Target, a signal transduction histidine kinase dimerisation/phosphoacceptor domain-containing protein from Pedobacter (possibly just one domain): MDRIEDRLLSMISHQVRRYLGNIKGIFIVIDASEPEEAAFAEMKGVLRESIECLEESIRRMEKELKDKIGAKN

Starting nanobody, numbered sequentially rather than by an antibody scheme: QVQLQESGGGLVQAGGSLRLSCAASGGITNFQIMAWFRQAPGKAREFAAGINRDGSYTDYEDSVKGRFTISRDNAKNTMYLQMNSLKPEDTAVYYCAAGYNVDLAFISEEESYIYWGKGTQVTVSS

The two are predicted to dock like this:
């Protein structure tokens, strides 16, 4: 059963919350590090990648929603 | 520069036991999650077991539950997998994985992990 609500929940769960969880975890590690500047410098790359993946997930959700709206018309 | 190195794989008879180790080095190693994935011949790589930083949350694939025990020693930056009552279907390359994701609903997903070891072979003969 592939309802629009189930599809949106799946996208939020697998495409958005996953990368948000990684971003939050990276900040927890930076906050717990001494010096914080060295930890941030080391983790910048993985943080950037997580943010970029989150942006892409949002674009995919927008496209999926537009496609569903278009199919109903 | 984080490196994960697995050890403890090998050949064992069915019903036997092995203990895998995964040592982390070379960077920030205070991972929020660590896991073992395994890839059997001709199959996709699949989650076997995962653990959060303080060990308060663990998760296991159904087929290994009750037989495998995951643990970690943060002072040594090392994760372990105790594998008991081994079966031929446990034959696989076992991969260590680590990441910073704090949403434990995703502990079983490969995309939650940033660093990966090269794998260690476990072969269970009948």
């Amino acid at each position: 059963m592939d309802r629009i609500e189930d599809r949106l929940l799946s996208m939020i769960s697998h495409q958005v919350r996953r990368y948000l969880g990684n971003i939050k975890g990276i900040f927890i590690v930076i906050d717990a590090s001494e010096p914080e500047e060295a930890a941030f410098a080391e983790m910048k790359g993985v943080l950037r990648e997580s943010i970029e993946c989150l942006e892409e997930s949002i674009r995919r959700m927008e496209k999926e929603l537009k496609d569903k709206i278009g199919a109903k018309n | 520069q984080v490196q994960l190195q697995e050890s403890g794989g090998g050949l064992v008879q069915a019903g036997g036991s092995l203990r895998l180790s995964c040592a982390a080095s070379g960077g920030i190693t205070n991972f929020q999650i660590m896991a073992w994935f395994r890839q059997a011949p001709g199959k996709a790589r699949e989650f076997a077991a995962g653990i959060n930083r303080d060990g308060s949350y663990t998760d296991y694939e159904d087929s290994v539950k009750g037989r495998f025990t995951i643990s970690r020693d943060n002072a040594k930056n090392t994760m372990y997998l105790q594998m008991n009552s081994l079966k031929p279907e446990d034959t696989a390359v076992y991969y260590c994985a680590a990441g910073y994701n704090v949403d434990l609903a995703f502990i079983s997903e490969e995309e939650s992990y940033i660093y990966w070891g090269k794998g260690t072979q476990v072969t269970v003969s009948s």

The site is mostly helical. On the target, His14, Arg17 and Arg18 form a basic patch, Gly21 and Gly25 leave the helix backbone exposed, and Ile26, Ile28, Val29, Met43 and Val46 offer hydrophobic surface, with Glu42 nearby. The nanobody approaches with CDR1 and CDR3. All structures and outcomes here are a prediction model's reading of the interface, not laboratory measurements.

Each step is compared with the working design, the best so far. Replacements are always in the nanobody, and target residues are identified as such.

The first step, p.Leu104Glu in CDR3, is predicted to be harmless. Neither side chain keeps a steady contact with the target, which probably explains why the added charge matters so little. Leu104 stays.

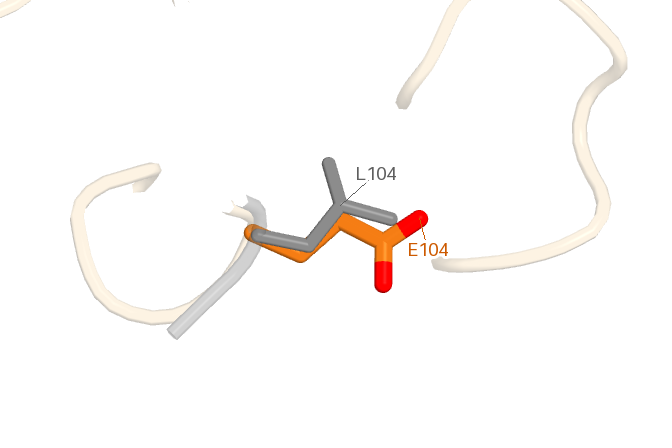
Close-up of p.Leu104Glu, with the old side chain gray and the new one orange; target residues, blue in these views, are too distant to appear here. Each close-up shows one of several predicted models, with close polar atoms joined by dashes; the text counts only contacts that most of the models share.

With p.Glu111Asp and p.Tyr115Phe in CDR3, the design ranks about the same. Asp111 keeps glutamate's packing against target Arg18 and adds a salt bridge to it, while Phe115 loses tyrosine's faint contact with target Val46. The salt bridge brings no net gain in this pairing, and neither replacement is kept.

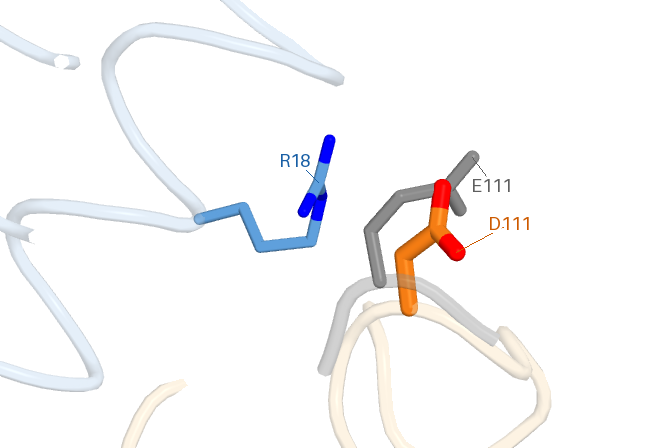
p.Glu111Asp beside target Arg18.

In CDR1, p.Ile28Val leaves predicted affinity essentially unchanged. Valine is a methylene smaller but still rests on target Ala39, Glu42 and Met43 and keeps the backbone hydrogen bond to Glu42. Either β-branched side chain seems adequate, and isoleucine remains.

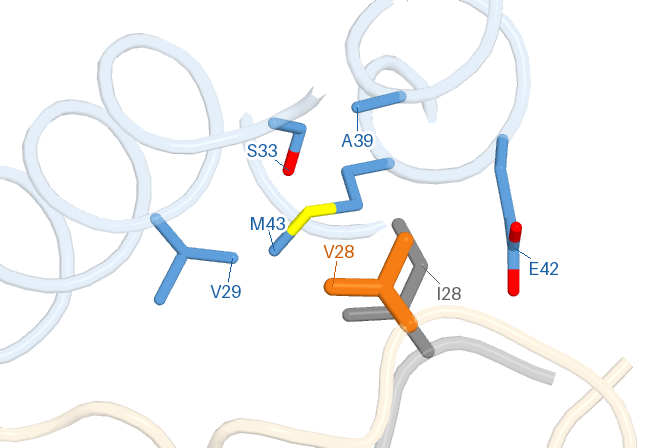
p.Ile28Val near target Ala39, Glu42 and Met43.

Combining p.Asn30Arg, p.Tyr100Met and p.Phe106Trp gives what is expected to be a weaker binder. Previously Asn30 touched target Val29, Tyr100 covered target Gly25, Ile26, Val29 and Met43, and Phe106 lay along the basic patch. The model cannot place this variant reliably, so there are no new contacts to interpret and no single replacement to blame. All are dropped.

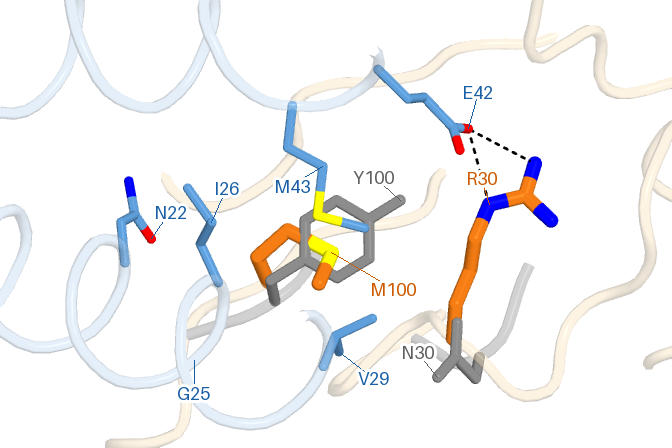
p.Tyr100Met and p.Asn30Arg, with target Gly25, Ile26, Val29 and Met43.

The set p.Ile28Leu, p.Asp103Thr and p.Phe106Tyr ranks worse. Leu28 retains isoleucine's contacts and adds target Val29. Neutral Thr103 cannot reproduce aspartate's salt bridge to target Arg17, and Tyr106 hydrogen-bonds to the backbone of target Ser13 but leaves His14. Losing the charge pair or the histidine contact could explain the result, and the set is discarded.

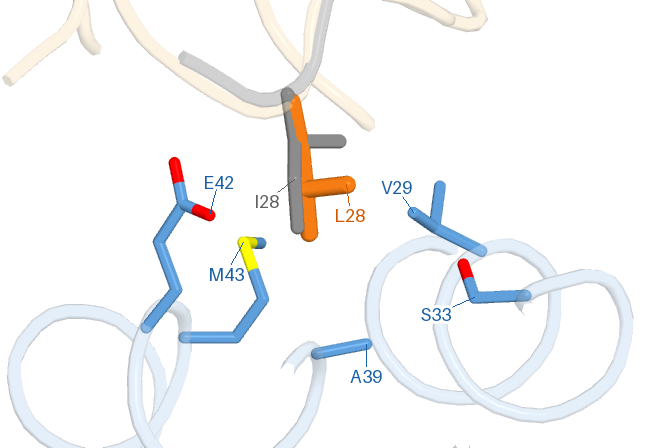
p.Ile28Leu among target Val29, Ala39, Glu42 and Met43.

Next, p.Gln32Phe in CDR1 is predicted to be helpful. Glutamine only grazed target Gly25, Ile28 and Val29, whereas phenylalanine packs against them. Glycine leaves room for a ring to lie close to the helix, and the aliphatic neighbors likely favor a nonpolar partner. Elsewhere, Glu111 gains contact with target Tyr19 and a backbone hydrogen bond to target Asn22, while Asn30 eases off target Val29 and Phe106 off target Ser13. Phe32 joins the working design.

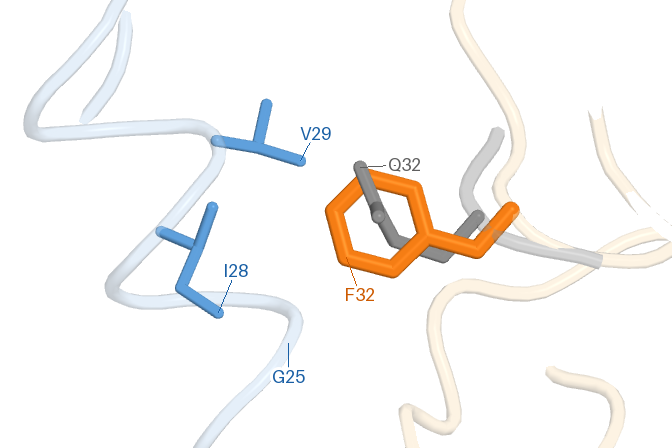
p.Gln32Phe against target Gly25, Ile28 and Val29.

After p.Glu111Ala, the ranking hardly moves. Alanine gives up packing on target Arg18 but preserves the Tyr19 contact and the backbone hydrogen bond to Asn22. This suggests that the main chain matters more here than the acid. Glu111 stays for this round.

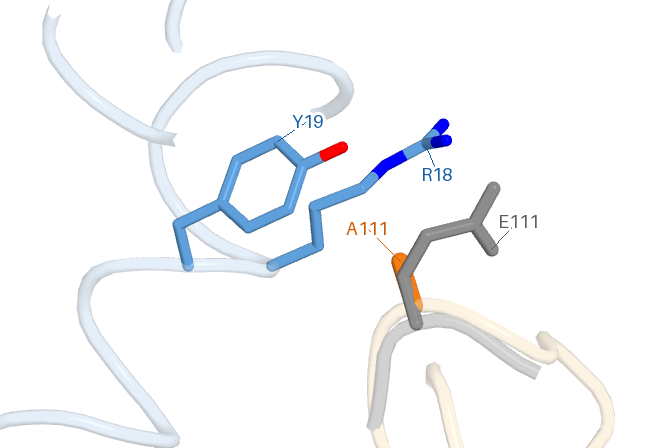
p.Glu111Ala near target Arg18 and Tyr19.

Together, p.Glu109Asp and p.Glu111Lys make no appreciable difference to predicted affinity. Asp109 maintains the salt bridge to target Arg18 and also packs against it. Lys111 makes the same contacts as glutamate despite the reversed charge, again suggesting a tolerant position. The pair is not adopted.

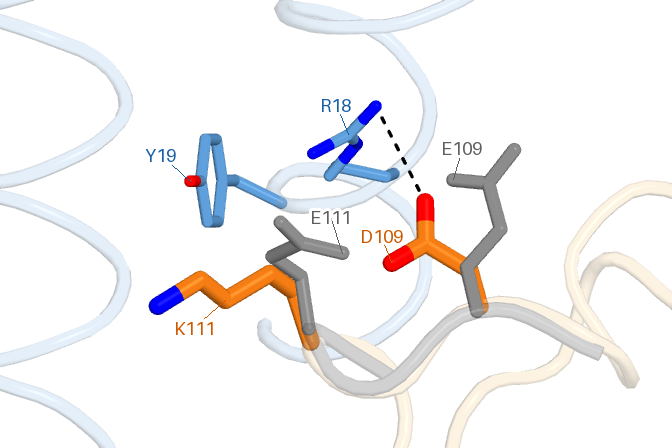
p.Glu111Lys and p.Glu109Asp, with target Arg18 and Tyr19.

With p.Ala105Glu, p.Glu111Lys and p.Ser112Ala, the nanobody is expected to be a stronger binder. Ala105 had no steady contact, but Glu105 forms a salt bridge with target Arg17. Lys111 keeps its predecessor's contacts, Ala112 remains as peripheral as serine, and Glu109 now packs on target His14 and Arg18. An extra acid at the basic patch is a plausible explanation, though it is not tested alone. All three replacements are carried forward.

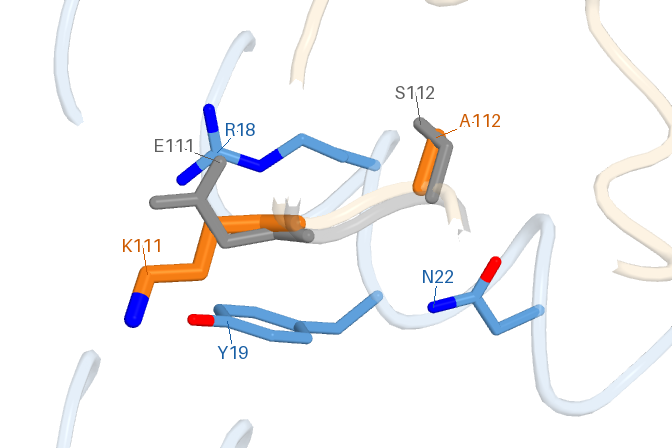
p.Glu111Lys and p.Ser112Ala near target Arg18, Tyr19 and Asn22.

Predicted affinity is far lower with p.Tyr100Pro and p.Phe106Leu. Pro100 keeps target Gly25 and Met43 but trades Val29 for Ile26, and Leu106 keeps the target arginines but misses His14. The binder also shifts: its Ile28 loses the backbone hydrogen bond to target Glu42, which its N-terminus engages instead, and Asn101 stops packing on target Asn22. Removing both rings, while constraining CDR3 with proline, may unsettle the fit. The working design stands.

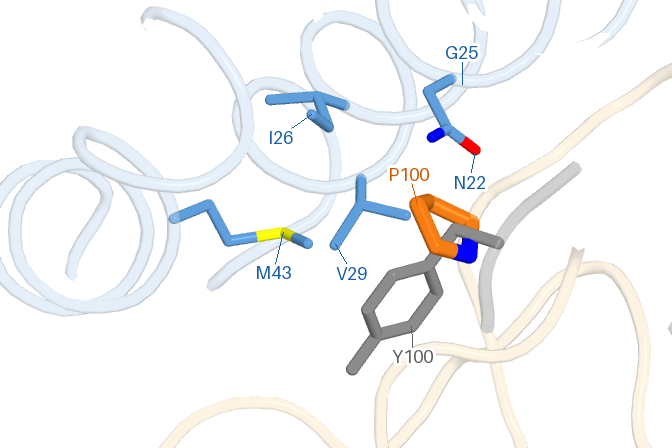
p.Tyr100Pro facing target Gly25, Ile26, Val29 and Met43.

The combination p.Gly27Ser, p.Ile28Leu and p.Glu105Asp is predicted to be harmful. Ser27 makes a hydrogen bond to target Glu42, which glycine merely brushed, but Leu28 loses its backbone bond to that residue and its contact with target Ala39. Asp105 still pairs with target Arg17. Phe106 slides from target His14 toward Ser13, and Tyr115 leaves target Val46. These losses may outweigh the new bond, and nothing is retained.

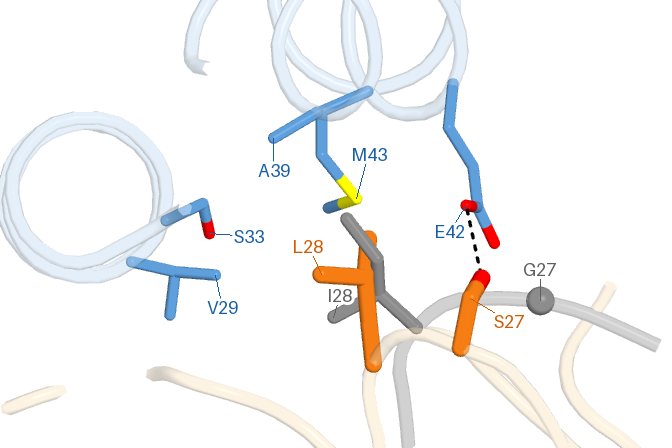
p.Ile28Leu and p.Gly27Ser near target Ala39, Glu42 and Met43.

Introducing p.Ile28Tyr and p.Phe32Arg makes the design rank far worse. Tyr28 reaches target Val29 and Ser33 and hydrogen-bonds to the backbone of Ala39, but gives up Met43 and the backbone bond to Glu42. Arg32 only skims target Ile28, leaving the surface that phenylalanine covered. A charged side chain probably suits that nonpolar spot poorly, although the tyrosine may share the blame. Both are rejected.

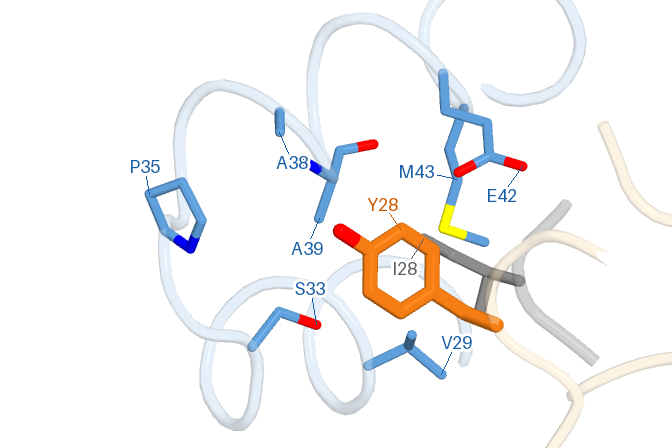
p.Ile28Tyr with target Val29, Ser33, Ala39, Glu42 and Met43.

The pair p.Tyr100Ser and p.Ile114Phe is expected to give a much weaker binder. Ser100 hydrogen-bonds to the backbone of target Asn22 and Ile26 but no longer reaches Val29 or Met43. Phe114 spreads beyond isoleucine's contact with target Val46 onto Asn22, Ile26 and Met43. Meanwhile, Phe32 comes off target Gly25 and Val29, binder Ile28 loses its backbone bond, and Lys111 approaches the like charge of target Arg18. A ring at 114 apparently cannot make up for one missing at 100, and the pair is set aside.

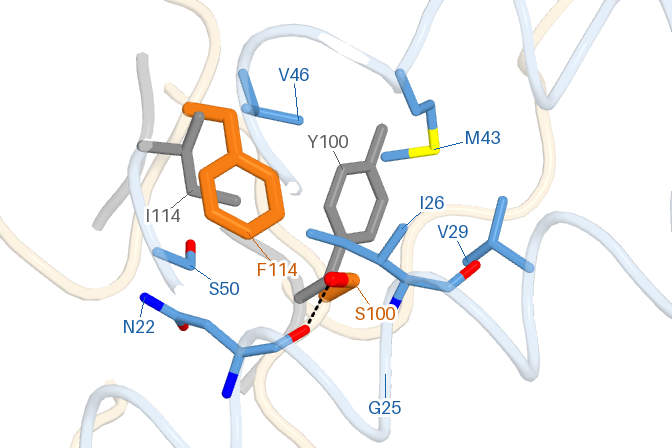
p.Tyr100Ser and p.Ile114Phe around target Asn22, Ile26, Met43 and Val46.

Making p.Phe32Trp and p.Val102Trp together is predicted to be very harmful. Trp32 keeps phenylalanine's contacts and adds a hydrogen bond to the backbone of target Gly25. Trp102 preserves valine's backbone bond with target Gly21 and its Lys24 contact, but packs on target Ile28 instead of Gly21. Phe106 again leaves target His14. Crowding by the bulky indoles is possible, but the contacts do not clearly explain so large a drop. Phe32 and Val102 stay.

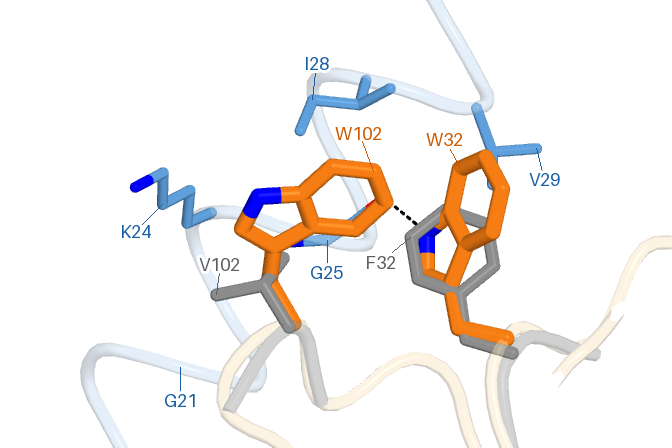
p.Val102Trp and p.Phe32Trp along target Gly21, Lys24, Gly25, Ile28 and Val29.

On its own, p.Ile114Met ranks about level with the working design. Flexible methionine reaches target Asn22 and Ile26 as well as Val46, yet the broader contact brings no predicted benefit. It is not kept.

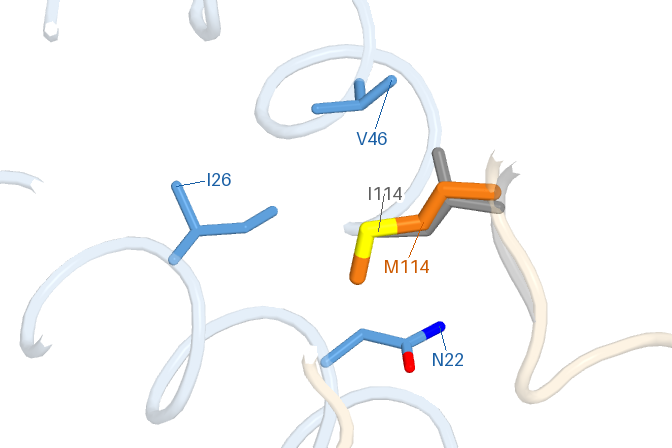
p.Ile114Met beside target Asn22, Ile26 and Val46.

With p.Tyr100Phe and p.Ile114Leu, predicted affinity is higher. Phe100 covers target Gly25, Val29 and Met43 as tyrosine did, without a hydroxyl to accommodate on a nonpolar surface. Leu114 extends from target Val46 to Asn22 and Ile26. Methionine reached those residues without a gain, so contacts alone do not explain the improvement. The lost hydroxyl or leucine's shape might, and both replacements enter the working design.

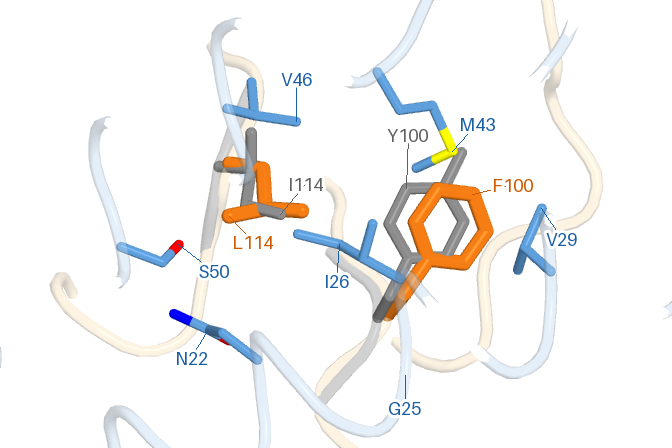
p.Tyr100Phe and p.Ile114Leu with target Gly25, Ile26, Val29, Met43 and Val46.

The design carrying p.Asn30Gly and p.Phe106Ile ranks worse. Gly30 loses only a slight touch on target Val29. Ile106 retains just Arg18 of the target's basic patch, abandoning His14 and Arg17, and Glu109 stops packing on Arg18. A flat ring likely lies across histidine and arginine side chains better than isoleucine does, though glycine could also loosen CDR1. Neither is adopted.

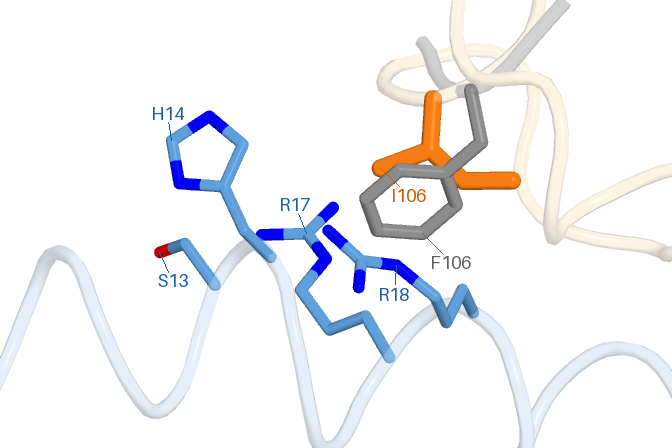
p.Phe106Ile near target Ser13, His14, Arg17 and Arg18.

The best design overall carries p.Gln32Phe, p.Tyr100Phe, p.Ala105Glu, p.Glu111Lys, p.Ser112Ala and p.Ile114Leu. It ranks far better than the start, and its interface is predicted with confidence.

Final nanobody: QVQLQESGGGLVQAGGSLRLSCAASGGITNFFIMAWFRQAPGKAREFAAGINRDGSYTDYEDSVKGRFTISRDNAKNTMYLQMNSLKPEDTAVYYCAAGFNVDLEFISEEKAYLYWGKGTQVTVSS

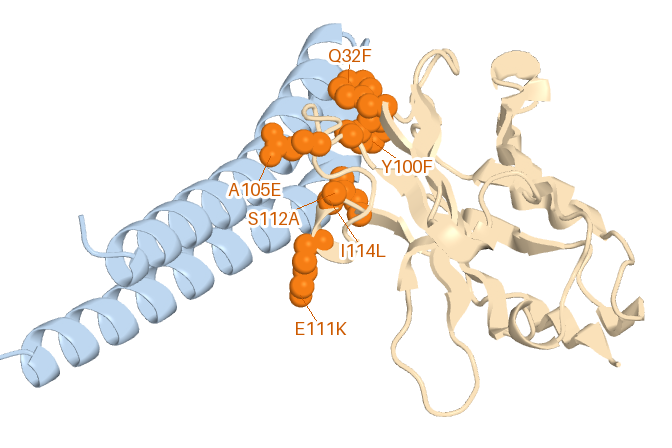
The final complex, with the target pale blue, the nanobody pale orange and side chains that differ from the start as orange spheres.

For the target's hydrophobic surface, the predictions favor phenylalanine at binder positions 32 and 100, isoleucine or valine at 28, and an aliphatic residue at 114, with leucine in the best design. In the middle of the site, Asn101 and compact Val102 hydrogen-bond to the target backbone at Arg18 and Gly21. At the basic patch, they favor Phe106 accompanied by acids at 105 and 109, which pair with target Arg17 and Arg18. Positions 104 and 111 appear tolerant.

The changes to avoid all come from combined replacements, so individual blame is uncertain. The predictions disfavor designs that remove the ring at 100, replace Phe106, put leucine or tyrosine at 28, put arginine at 32, make 103 threonine, or place tryptophan at both 32 and 102. Extra hydrogen bonds do not rescue the variants that give up the existing nonpolar packing.